# Nanobody design review: the Haloferax Tat pathway signal protein

Target, the Tat pathway signal protein from Haloferax: MNRRHFLASTGAIATTAIAGCSALSNFGKKLNVTIINRDQERRFVWLELLRKNADELDEATVFDGEIQIPAASDTEASVVKRDDIAESRPYVVRIDILNVRRRIAPYHFYPDCVGEDGPEERLYIDISTADDGRTHVDFNQNGC

Starting nanobody, numbered sequentially: EVQLVESGGGLVQAGGSLRLSCVASGITSGLDFMAWYRQPPGNERDWVATIKGRRTPYADSVKGRFTVSRDNAKNTLYLQMNSLEPEDTATYYCWDNDREIWGQGTLVTVSS

Backbone model:
Amino acid sequence: MNRRHFLASTGAIATTAIAGCSALSNFGKKLNVTIINRDQERRFVWLELLRKNADELDEATVFDGEIQIPAASDTEASVVKRDDIAESRPYVVRIDILNVRRRIAPYHFYPDCVGEDGPEERLYIDISTADDGRTHVDFNQNGC
Amino acid sequence: EVQLVESGGGLVQAGGSLRLSCVASGITSGLDFMAWYRQPPGNERDWVATIKGRRTPYADSVKGRFTVSRDNAKNTLYLQMNSLEPEDTATYYCWDNDREIWGQGTLVTVSS
């Protein structure tokens, strides 16, 4: 196995500071996202991943887009995965949910599965609605 | 009160082009966070494209074919649709995220 070939992959040109200046100490590791919808209503989630050290908001954006999550059934939450969504780096994570007016506080993501041999990071975004009708978003990261 | 009115839909052959407009009335500030959605016949509404600040992300199915833009002097959001396919047949809606309002929709039919 030749690890240098894997480090030379691939599609993540959008993080040119990493590709241009340093050995990829993350070894090309990616951030994966799992969205969990516990509501019996289809959700449209606007997701942003913003680098913490960029000078301009446009330059900070590593990912932005809409992710649709089917309604939960009576017995199971609905789950959607977006693997390899970004390089494994610190981000500010912002969420807007269509037709949900409540402001959702940004989540400050820091990779905690560091090292060549550790697992890739997975951010969990868990959507539920409380008894009072307010929609909540909980953020979690996988264990290493 | 703020209203969004879409126009520009119609019947077009596959490979053709259309430009949709969404005119916002009753606003006193710009169109900062706007989106296009579409609802194919018999299906649920799907996201097409967003404009937020200077960023314009697109659904994968329309990347390279569709371009969203805005003219704040006219309070108008545009969707330029090129290389249309029958799968693009839908009612297209504009959405103002900050004001949480929908337009009435404009029907696009792409014939093979």

All structures and binding effects here were computed rather than measured, and may be mistaken.

## CDR3 and target Asp96

The first mutant was p.Asn97Lys + p.Glu100Lys. Binder Asn97 had only grazed target Asp96, while binder Glu100 lay against target Arg101 in a salt bridge. The mutant ranked far better than the start and became the incumbent. Both lysines paired with Asp96, and Lys97 also with target Glu66. Lys100 still lay along Arg101 and hydrogen-bonded to the backbone of target Val100. Matching these acids with positive charge probably outweighed the lost bridge.

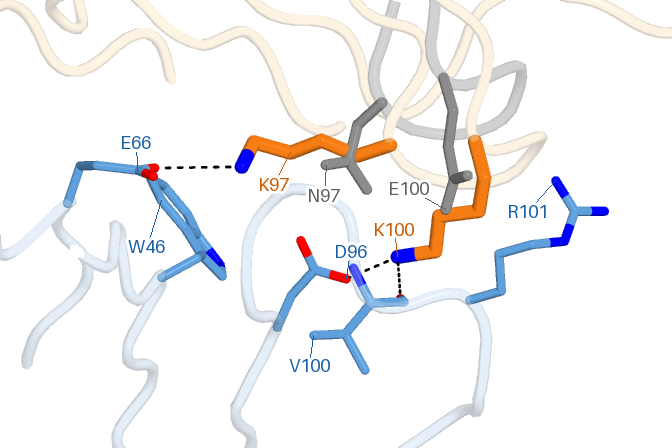
p.Asn97Lys + p.Glu100Lys, with old side chains gray, new ones orange, and target Glu66, Asp96, Val100 and Arg101 blue. Each close-up shows one of several predicted models, with close polar atoms joined by dashes; the text counts only contacts that most of the models share.

## The CDRs around target Trp46 and nearby acids

In p.Phe33Ile + p.Thr50Arg, both original residues had rested on target Trp46. The predicted effect was strongly negative, and no reliable complex emerged. Either mutation may have spoiled the fit around the indole ring.

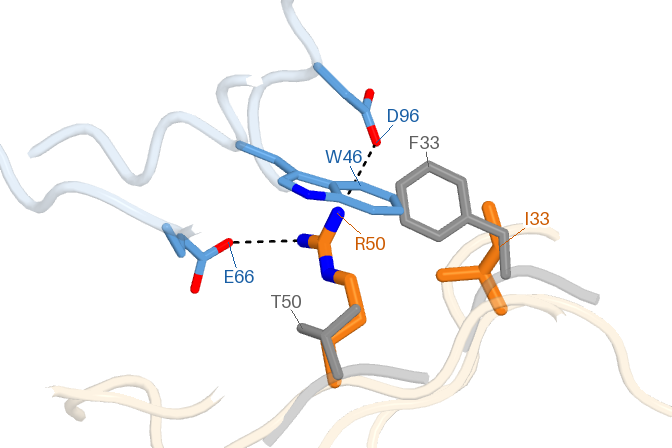
p.Phe33Ile + p.Thr50Arg beside target Trp46, Glu66 and Asp96.

The CDR2 mutation p.Lys52Gly replaced a lysine that formed a salt bridge with target Glu48, close to the like charge of target Arg94. It ranked far lower and could not be placed with confidence. The bridge apparently mattered more than any repulsion, although glycine may also have loosened the loop.

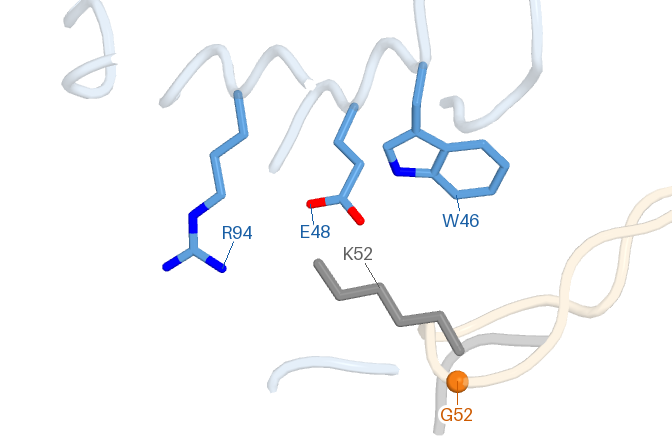
p.Lys52Gly overlaid on the incumbent's pose, with target Trp46, Glu48 and Arg94.

Next, p.Lys100Asp reversed the charge of the residue touching target Asp96, Val100 and Arg101. By the model, binding became far less likely, with no dependable pose. An acid facing Asp96 probably turned attraction into repulsion.

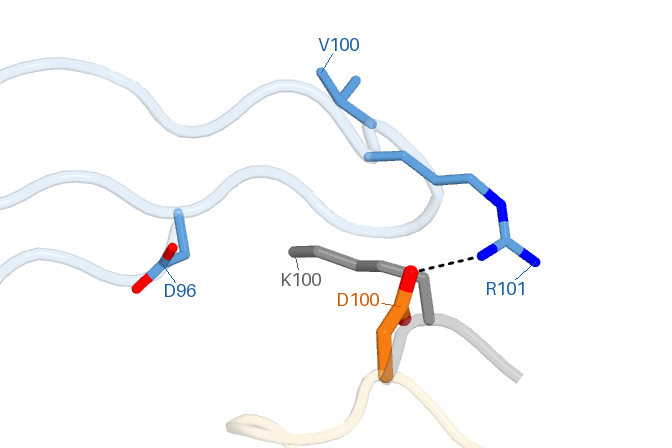
p.Lys100Asp beside target Asp96, Val100 and Arg101.

Before p.Arg54Glu + p.Arg55Lys, both arginines paired with target Asp58, and Arg55 also reached target Glu48, Thr61 and Asp64. The mutant ranked far worse. Glu54 made no lasting contact, Lys55 held only Asp64, and binder Lys52 lost its packing against Glu48. Thinner coverage of this acidic patch was the likely cause.

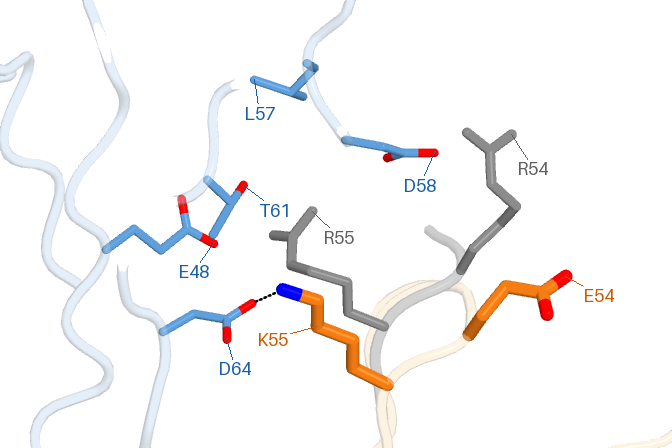
p.Arg54Glu + p.Arg55Lys near target Glu48, Asp58, Thr61 and Asp64.

The mutant p.Thr50Ile + p.Arg55Tyr changed the threonine on target Trp46 and the arginine spanning those three acids. Its predicted effect was strongly negative. No convincing pose resulted, perhaps because tyrosine could not supply the salt bridges or isoleucine crowded Trp46.

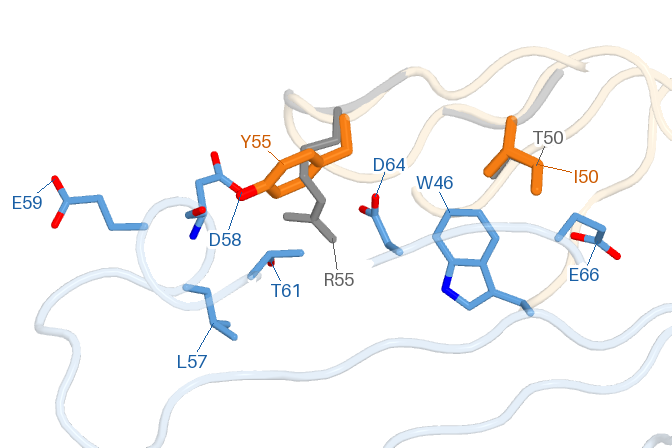
p.Thr50Ile + p.Arg55Tyr overlaid on the incumbent's pose, with target Trp46, Asp58, Thr61 and Asp64.

In CDR1, p.Phe33Tyr added a hydroxyl to the ring resting on target Trp46. It ranked far lower. Tyr33 kept that packing and gained a hydrogen bond to Trp46, but binder Tyr37 and Trp47 lost target Phe44, and binder Trp95 lost target Asn99. Accommodating the hydroxyl may have shifted the nanobody at the expense of packing elsewhere.

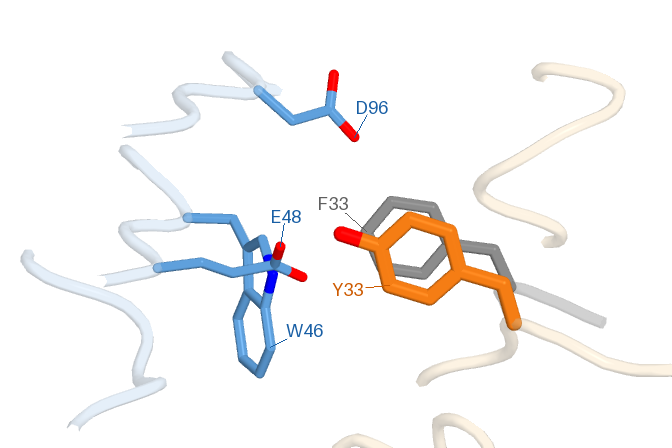
p.Phe33Tyr beside target Trp46, Glu48 and Asp96.

With p.Arg55Lys + p.Lys97Ser, the changes fell on the arginine bridging target Glu48, Asp58 and Asp64 and the lysine bridging target Glu66 and Asp96. The model rated binding far less likely. Lys55 again held only Asp64, and Ser97 scarcely reached Asp96, so lost charge pairing at either site could have been responsible.

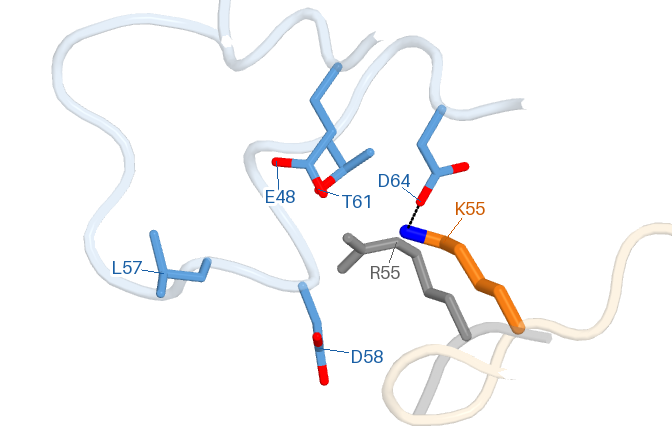
p.Arg55Lys near target Glu48, Asp58, Thr61 and Asp64.

## CDR2 and CDR3, from target Asp64 to Arg101

The mutation p.Pro57Tyr replaced a proline lying against target Trp46. It ranked better and became the incumbent. Tyr57 retained Trp46 and added packing and a hydrogen bond with target Asp64, which plausibly explained the gain. Binder Thr50 also took over from binder Tyr37 in hydrogen-bonding to target Glu66.

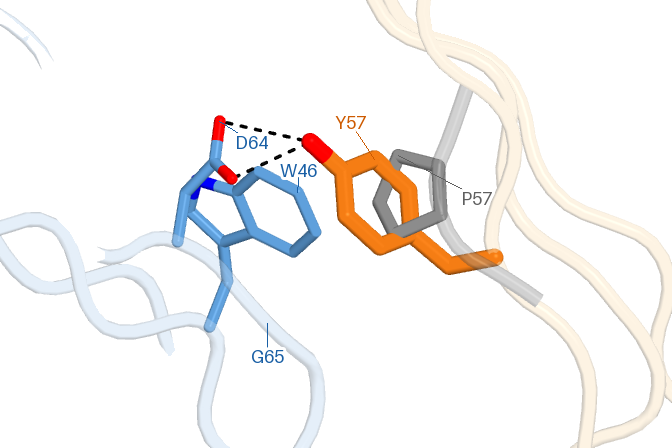
p.Pro57Tyr beside target Trp46, Asp64 and Gly65.

On this background, p.Lys52Gly removed a lysine that touched target Trp46 and still paired with target Glu48. The predicted effect was again strongly negative, with no trustworthy pose. Tyr57 apparently could not compensate for the lysine.

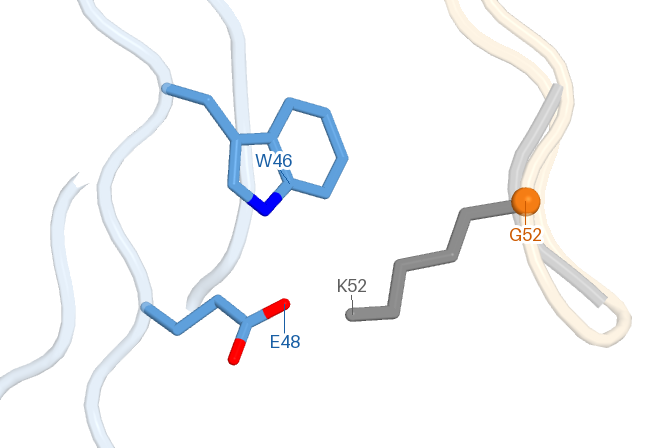
p.Lys52Gly overlaid on the incumbent's pose, with target Trp46 and Glu48.

In p.Gly53Asn + p.Lys97Trp, the glycine had no stable target contact, and the lysine by then paired only with target Glu66. The mutant ranked higher, and both mutations were carried forward. Asn53 stayed unengaged, whereas Trp97 lay across target Trp46, Asp96, Ile97 and Leu98. Binder Lys52 replaced binder Arg55 in the salt bridge to target Asp64. Broad aromatic packing probably repaid the lost charge, although Trp97 was not tested alone.

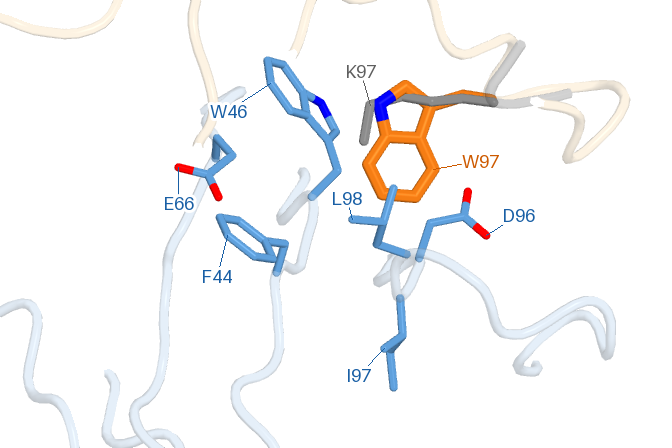
p.Lys97Trp among target Trp46, Glu66, Asp96, Ile97 and Leu98.

The charge reversal p.Arg54Asp involved an arginine that no longer touched the target consistently. The ranking was essentially unchanged, and the incumbent stayed. Asp54 found no partner either, suggesting that charge here mattered little in this pose.

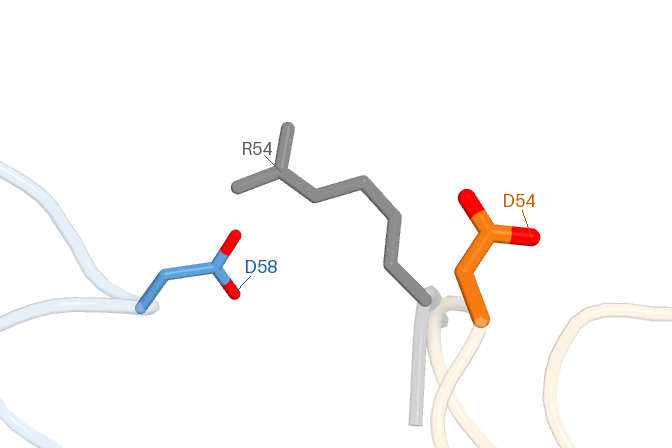
p.Arg54Asp with target Asp58.

The mutant p.Phe33Gly + p.Lys52Ile altered two residues on target Trp46, with the lysine also bridging target Glu48 and Asp64. It ranked far worse and gave no credible complex. Losing the ring, the charge or both probably undermined this patch.

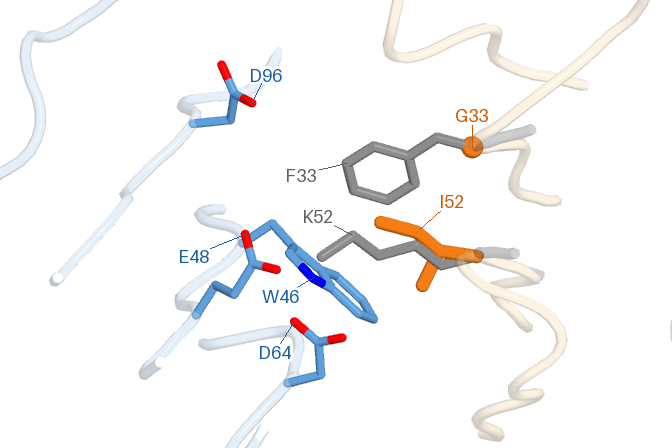
p.Phe33Gly + p.Lys52Ile overlaid on the incumbent's pose, with target Trp46, Glu48 and Asp64.

Before p.Thr50Trp + p.Lys100Ile, the threonine touched target Trp46, and the lysine engaged target Asp96, Val100 and Arg101. Binding was predicted to be far less likely. Trp50 extended to target Asp64 and Gly65, but binder Lys52 lost Asp64 and binder Tyr57 lost Trp46. Ile100 retained only Arg101. Crowding in CDR2 and the missing CDR3 charge were both plausible causes.

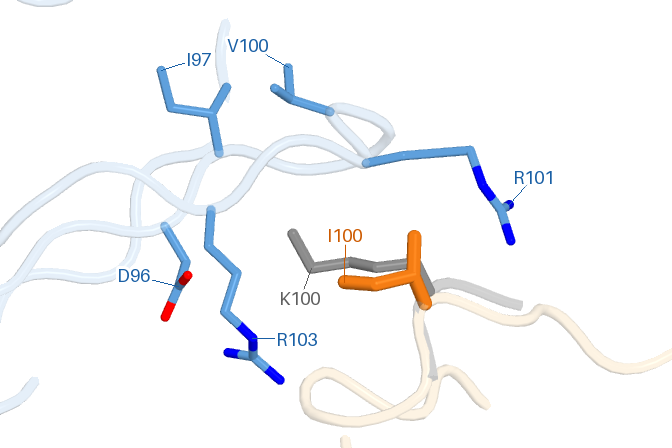
p.Lys100Ile beside target Asp96, Val100 and Arg101.

In p.Tyr57Leu + p.Lys100Ala, the same lysine changed along with the tyrosine on target Trp46 and Asp64. This mutant ranked far lower. Leu57 kept only Trp46 and Ala100 only target Arg101, while binder Lys52 lost Asp64. The likely problem was that nonpolar side chains could not replace polar bonds to the target's aspartates.

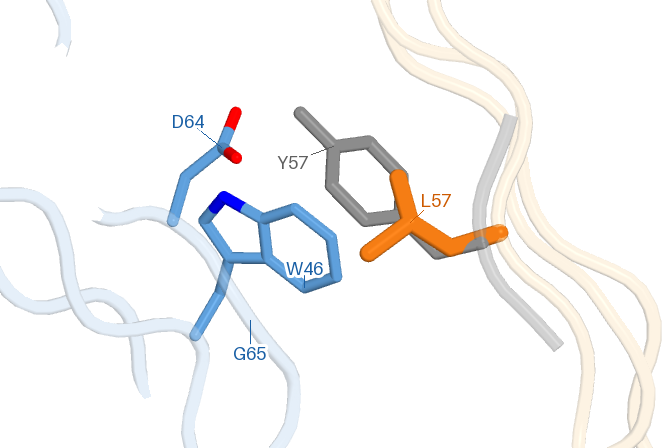
p.Tyr57Leu beside target Trp46, Asp64 and Gly65.

The CDR3 mutant p.Trp97Tyr + p.Lys100Thr replaced the indole spanning target Trp46 and Asp96 through Leu98, and the lysine paired with Asp96. The predicted effect was negative. Tyr97 reached Trp46 and Asp96 but missed target Ile97 and Leu98, and Thr100 merely leaned on target Arg101. Either the smaller ring or the lost salt bridge may have been responsible.

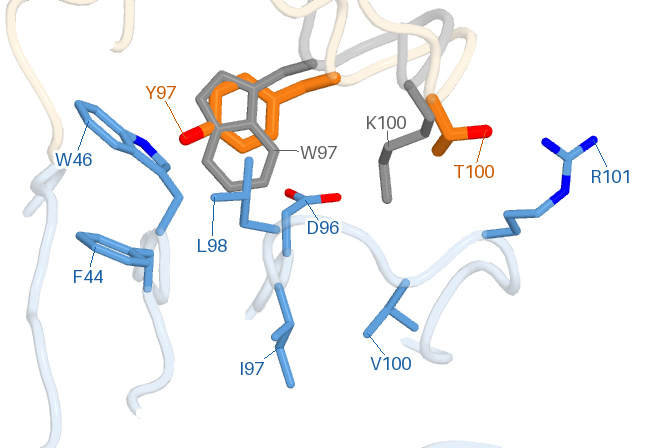
p.Trp97Tyr + p.Lys100Thr among target Trp46, Asp96, Ile97, Leu98 and Arg101.

The mutation p.Tyr57His exchanged the ring that touched target Trp46 and hydrogen-bonded to target Asp64. It ranked better and became the incumbent. His57 made the same contacts, so these did not explain the gain. Elsewhere, the salt bridge to Asp64 returned from binder Lys52 to binder Arg55, binder Glu44 settled against target Arg42, and binder Asp46 lost a hydrogen bond to target Gln68.

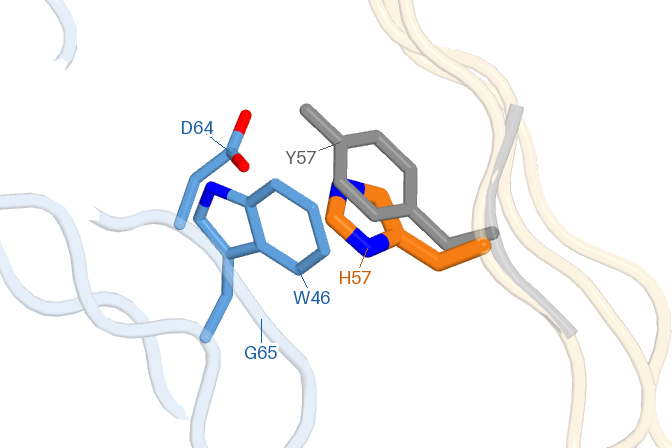
p.Tyr57His beside target Trp46, Asp64 and Gly65.

## The whole interface

The best design carried p.Gly53Asn + p.Pro57His + p.Asn97Trp + p.Glu100Lys. It ranked far better than the start, with a confidently predicted interface.

Final sequence: EVQLVESGGGLVQAGGSLRLSCVASGITSGLDFMAWYRQPPGNERDWVATIKNRRTHYADSVKGRFTVSRDNAKNTLYLQMNSLEPEDTATYYCWDWDRKIWGQGTLVTVSS

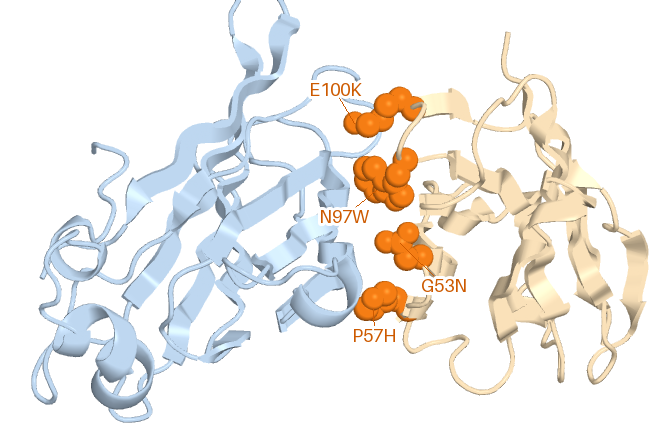
The final complex, with the target pale blue, the binder pale orange and side chains that differ from the start as orange spheres.

The predictions favored aromatic packing around target Trp46 and Leu98, bordered by positive charges facing the target's acids. Binder Phe33 and Trp97 supplied rings, and binder position 57 did best with a ring that could hydrogen-bond to target Asp64, histidine ahead of tyrosine. The best-supported charges were binder Lys52 opposite target Glu48 and binder Lys100 opposite target Asp96. Support for Trp97, Arg55 and a small Thr50 in the binder came only from paired mutations. Binder Tyr37, Glu44, Trp47, Trp95 and Trp102 also lined the interface but were never varied.

The predictions argued against a hydroxyl on binder Phe33, glycine at 52 and an acid at 100. Every mutant with a neutral residue at 100 also ranked lower, though each carried a second mutation. Binder position 54 tolerated an acid once it had left the interface.